The target is the RRM domain-containing protein of the L1 transposable element, or a portion of it. The binding site combines an exposed strand with neighbouring helices, loops and the end of the chain.

Target sequence: MKIIEEQAIQTEKKIEQLDQKIMGKDKETEEALNHLEMDKASYYLRFQNVEEDKEENLALVMAGIIAELLQREKNEIINELDDVYRVFTSYARQHRLPREVHIRFARRQVKDIIYKNF

The binder is a nanobody of 119 residues, starting from this sequence: EVQLVESGGGLVQPGRSLTLSCAASGFTVSTAVMGWYRQAPGKQRELVAAIRGDTTGYADSVKGRFTISRDNAKNSIYLQMNSLRPEDTALYYCARNLFLPSYYFRFVWGQGTQVTVSS

Predicted starting complex, target first:
Amino acid sequence: MKIIEEQAIQTEKKIEQLDQKIMGKDKETEEALNHLEMDKASYYLRFQNVEEDKEENLALVMAGIIAELLQREKNEIINELDDVYRVFTSYARQHRLPREVHIRFARRQVKDIIYKNF
Amino acid sequence: EVQLVESGGGLVQPGRSLTLSCAASGFTVSTAVMGWYRQAPGKQRELVAAIRGDTTGYADSVKGRFTISRDNAKNSIYLQMNSLRPEDTALYYCARNLFLPSYYFRFVWGQGTQVTVSS
């Protein structure tokens, strides 16, 4: 059990390290090709330590939190979330945290309001 | 080391009251965005009440029944829960929203305290 556990941990660590290396190289290669993509990055917020649940509806979870903080209707907030997903990061893995949540907002102004109120 | 320790949960009958406490260490609650969250079995964790400075906010399901408060001298926040209903049954978490550079946020959670409302 302990040996198998150690192998699983090492394998997962190696996979995470490879993913980070690939993402780094992809960013370097694409920077010269996608300078206009920087405008898209300004539409994101990133959240650490959001508990993972099996078969979670991540958009509903995040919309619920945001709606309550802004005192607005959840359905209004759901329409502002263009994409919501989990991202593997080395920081979260190293600190035994859940995967990060990245939210792309449909409108930058909504992202900015949320950023100022958290 | 930042720590949040919840207490005050228990088994109560519908219509009764409980007060939850969250003692914080490693930071000052008066300058932080703090909140109470809850998670019922099979459901997603939801924000129940939040406090920042003098501003408070509540989920619709608890407005008028729950009150969040802060005691700066004890570096603690509280949740006064009145007129409890069975649907309030959940594990209640104290949380801090930590602002980080580059548009990152991080939740810092306590261990949770169980509230069970049943006959």

All structures and binding outcomes here come from computation, not measurement. Numbering runs sequentially along each chain and follows no antibody scheme.

In the starting model, the nanobody's CDR3 loop lies along the target strand, with binder residues 103, 105 and 107 making backbone hydrogen bonds to target R46 and Q48. CDR1, CDR2 and part of the framework meet the surrounding surface. Each variant makes one replacement in the nanobody and is compared with the working design, the best one so far.

Y104D replaces a CDR3 tyrosine that rests against target R46, Q48 and E100 and hydrogen bonds to E100. The variant underperforms in silico and is set aside. It has no reliable predicted pose. Aspartate probably covers the strand less well than a ring, and its charge may be unwelcome near E100.

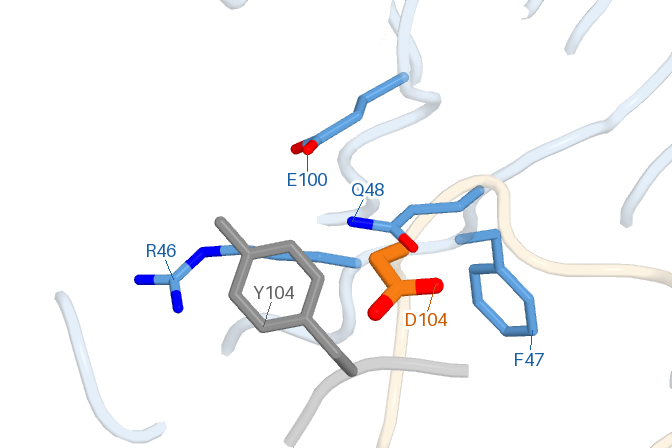
Y104D laid onto the earlier pose, with the old side chain in gray, the new one in orange and target R46, Q48 and E100 in blue. Throughout, dashed lines are the polar contacts of just the one model drawn; the text follows the consensus of the predictions, so the two can differ.

Next door, F105R replaces a phenylalanine nestled among target L45, F47, Y115 and F118. This variant also underperforms, and the starting design stays. No dependable pose emerges, plausibly because a charged group is costly to bury in such a hydrophobic pocket.

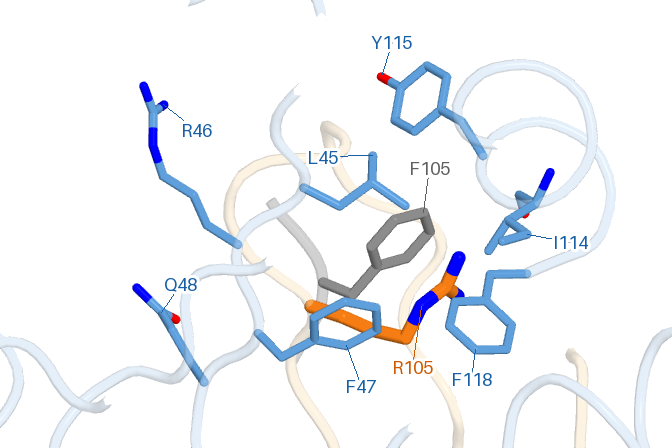
F105R laid onto the earlier pose, among target L45, F47, Y115 and F118.

Y103S shortens a CDR3 residue whose ring lies against target L45 and Y115 while its backbone pairs with R46. The replacement underperforms in silico and is dropped. The model cannot place the binder with confidence, so the cause is uncertain, but a small polar side chain may suit this largely nonpolar patch poorly.

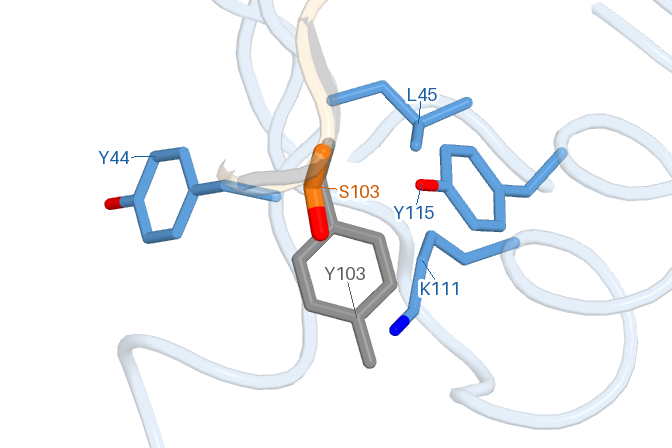
Y103S laid onto the earlier pose, near target L45, K111 and Y115.

F105I puts a branched aliphatic side chain where phenylalanine meets target L45, F47, Y115 and F118. It outperforms the start in silico and becomes the working design. Isoleucine keeps the backbone bonds and touches the same aromatic residues, though it loses L45, and binder Q44 loses contact with target N57. The pocket seems to care more about hydrophobic fit than about size.

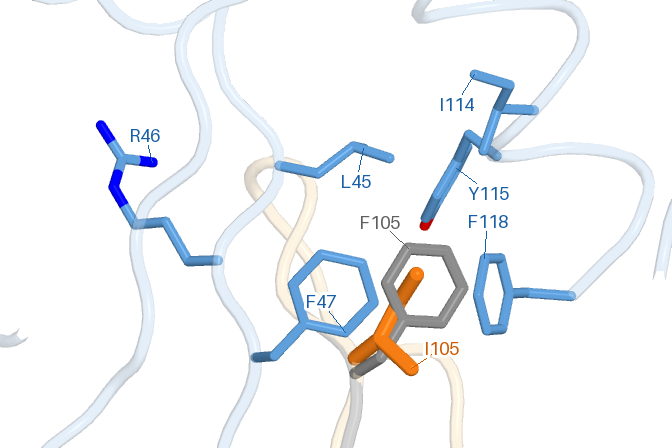
F105I among target L45, F47, Y115 and F118.

In CDR1, V33S replaces a valine that leans on target F118. The prediction is essentially unchanged, so valine stays. Serine only grazes F118, which suggests that this contact contributes little.

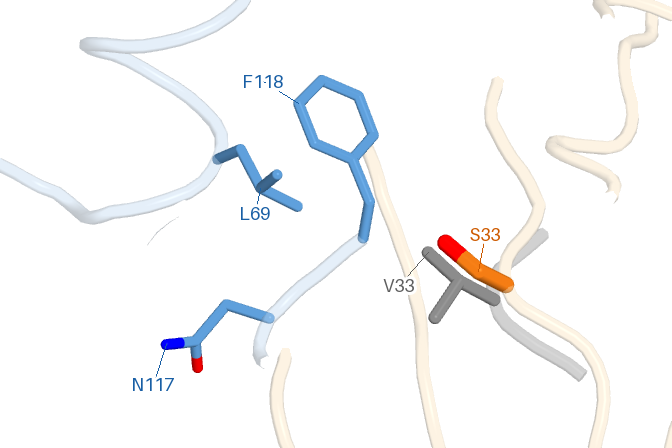
V33S beside target L69, N117 and F118.

I105K swaps the isoleucine among target F47, Y115 and F118 for lysine. It underperforms by a wide margin, and isoleucine is retained. As with arginine, there is no trustworthy pose, consistent with a pocket that cannot accommodate a buried positive charge.

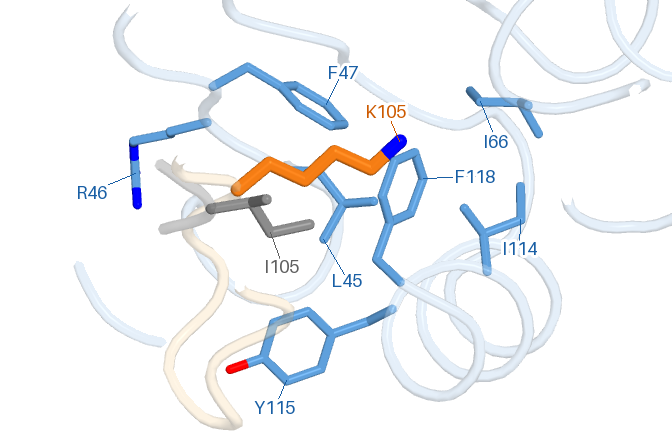
I105K laid onto the earlier pose, among target F47, Y115 and F118.

Y58F removes the hydroxyl from a CDR2 tyrosine that, in the working design, only brushes target Q71. The two designs perform about equally in silico, and tyrosine remains. Phenylalanine makes just a glancing contact with target E68, so the hydroxyl appears dispensable.

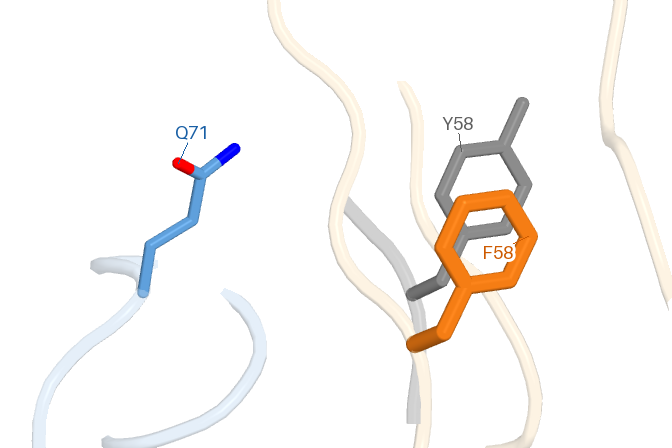
Y58F near target Q71.

Y58R gives the same position, at the fringe of target Q71, a long charged side chain. Again the result is level and the working design stands. Arginine skims target E68 and Q71, probably too lightly for its charge to matter.

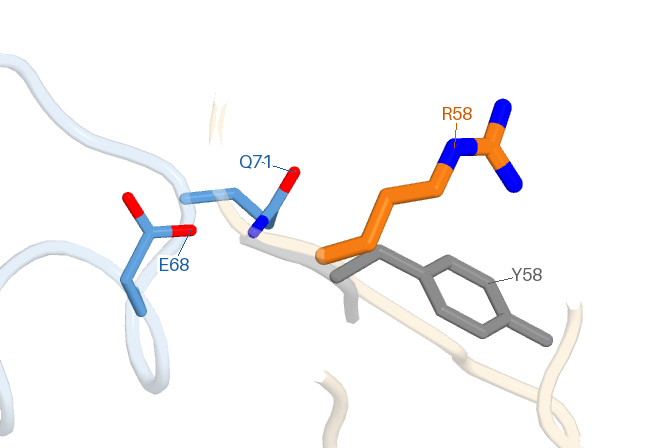
Y58R near target E68 and Q71.

G57T adds a side chain to a CDR2 glycine that scarcely reaches target E68 and Q71. This variant outperforms the working design in silico and is carried forward. Threonine settles against Q71. Elsewhere, binder Q44 gains a hydrogen bond to the backbone of target N57, and binder F107 reaches target F118. The gain may come from filling a small gap, from those wider adjustments, or from both.

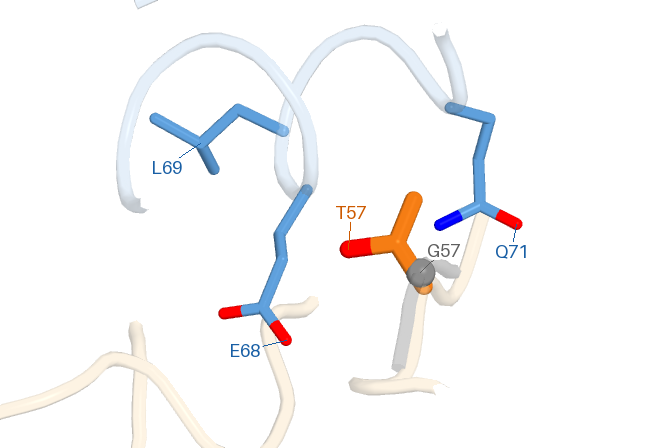
G57T beside target E68, L69 and Q71.

Y104N puts a neutral amide in place of the tyrosine lying across target R46 and Q48. It underperforms heavily and is discarded. Asparagine still touches both residues and even hydrogen bonds to Q48, but binder Y103 loses a hydrogen bond to target K111, and binder F107 loses target F118. The local contacts do not explain so large a drop. Taken with Y104D, it suggests that the broad ring helps to seat the loop.

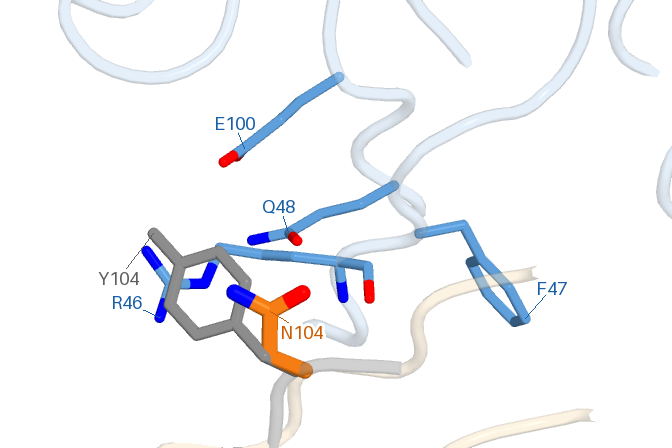
Y104N beside target R46, Q48 and E100.

A59Y enlarges a CDR2 alanine whose backbone hydrogen bonds to target E68. In silico it underperforms, so alanine stays. Tyrosine keeps that bond and adds packing against E68, while binder R106 gains a hydrogen bond to target Y91 and binder Q44 loses its bond to target N57. The bulk may nudge the nanobody into a less favorable position despite the added contacts.

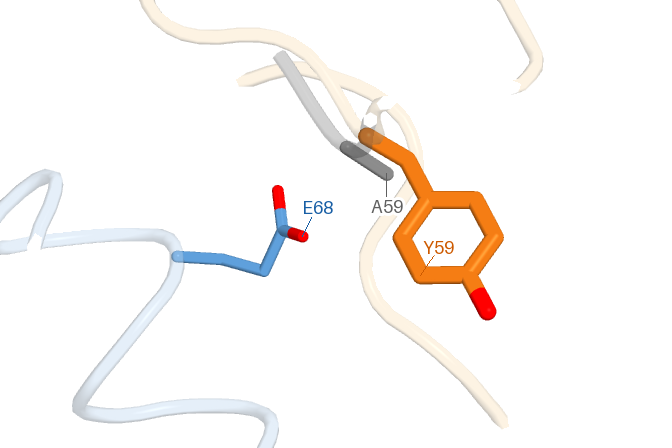
A59Y next to target E68.

Y103A trims away a side chain that now touches target L45, K111 and Y115 and hydrogen bonds to K111. The variant roughly matches the working design, which is kept. Alanine preserves the backbone pairing with target R46, and its backbone also bonds to Y115. The ring thus looks optional here. Serine's poorer result could reflect its polarity or the earlier design in which it appears.

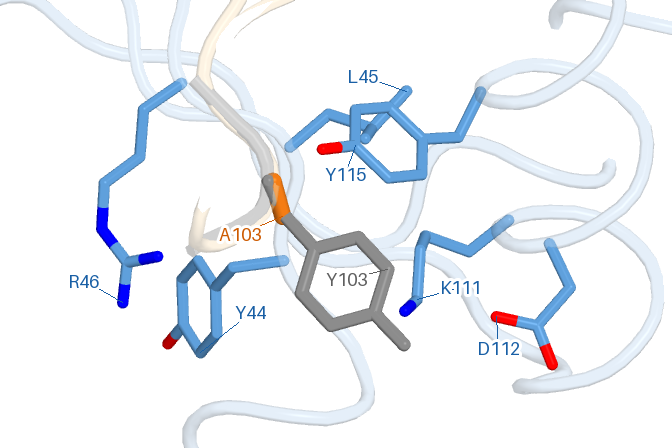
Y103A near target L45, R46, K111 and Y115.

R52M replaces a CDR2 arginine that lies against target N117 and hydrogen bonds to its backbone. Methionine underperforms in silico and is not adopted. It hardly reaches N117, and binder F107 loses target F118, although binder R106 picks up contacts with target Y91. A likely cause is that methionine's side chain cannot donate the hydrogen bond.

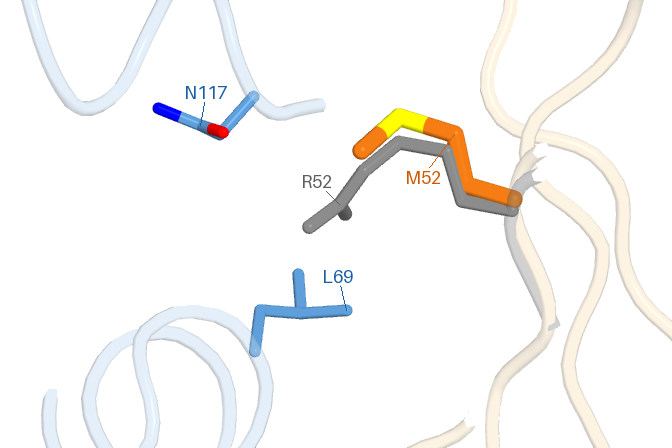
R52M near target L69 and N117.

Back in CDR3, R106L replaces an arginine that both packs against and hydrogen bonds to target Q48. The variant underperforms severely, leaving arginine in place. Without a reliable pose the reason is tentative, but this face of the strand seems to need a long polar partner.

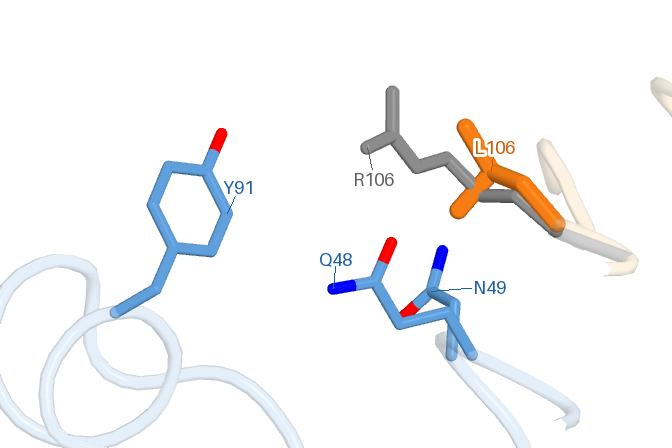
R106L near target Q48, N49 and Y91.

F99R exchanges a CDR3 phenylalanine that touches target Y115 for arginine. It outperforms by a large margin in silico and becomes the working design. Arginine keeps the Y115 contact, extends along target K116, and hydrogen bonds to the backbones of K116 and F118. Its aliphatic stem can do the packing, while its charged tip probably satisfies exposed backbone oxygens where the helix ends.

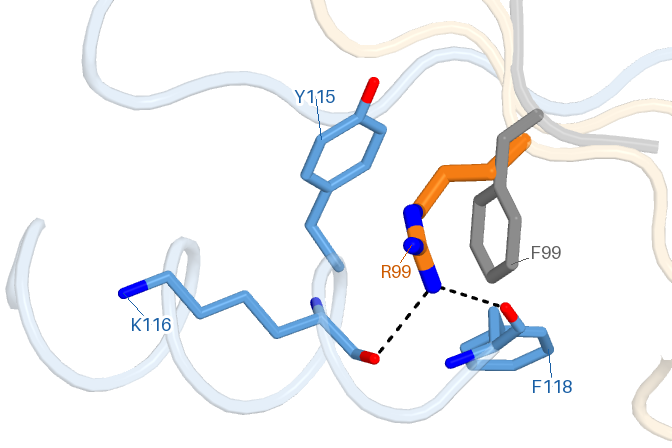
F99R beside target Y115, K116 and F118.

N97F puts an aromatic ring in place of a CDR3 asparagine that sits against target F118. This replacement underperforms, and asparagine is kept. Phenylalanine touches target L69 as well as F118, and binder F107 gains target I65. However, framework residues Y37, Q39 and Q44 lose their respective contacts with target I65, D53 and N57. The larger side chain may lever the framework away.

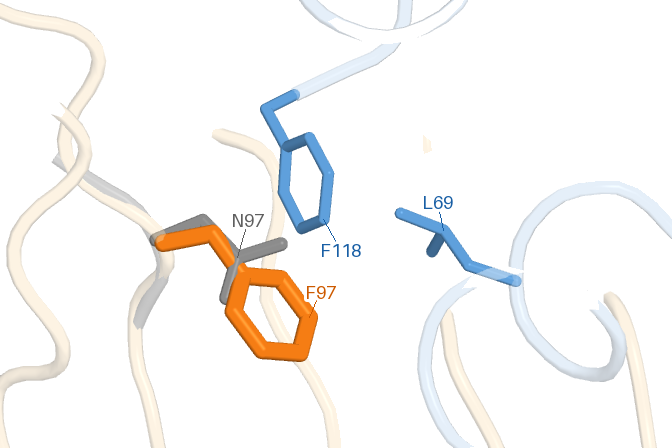
N97F near target L69 and F118.

The best design overall carries F105I, G57T and F99R. It far outperforms the start in silico and has a confidently predicted interface.

Final sequence: EVQLVESGGGLVQPGRSLTLSCAASGFTVSTAVMGWYRQAPGKQRELVAAIRGDTTTYADSVKGRFTISRDNAKNSIYLQMNSLRPEDTALYYCARNLRLPSYYIRFVWGQGTQVTVSS

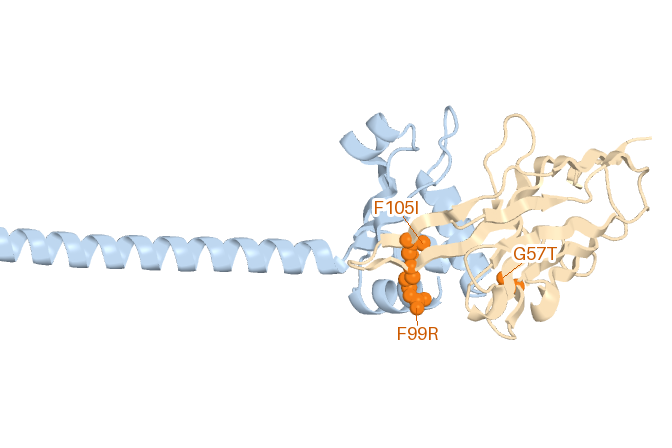
The final complex, with the target in pale blue, the binder in pale orange and the side chains that differ from the start as orange spheres.

Against this target, the predictions favor a CDR3 that pairs its backbone with target R46 and Q48 and offers different chemistry on each face. On one face, binder position 105 needs a hydrophobic side chain for the pocket of target F47, Y115 and F118, with isoleucine preferred to phenylalanine and positive charge disfavored. On the other, tyrosine is favored over small polar residues at binder 104, and arginine over leucine at 106.

Around that core, the predictions favor arginines at binder 99 and 52, which hydrogen bond to the backbone at the target's C-terminal end, and a threonine at binder 57 against target Q71. Binder positions 33 and 58 tolerate the replacements tried, and 103 accepts alanine, though serine fares worse. Bulky aromatics at binder 59 and 97 are best avoided: in the models, they add local contacts while costing the framework some of its own.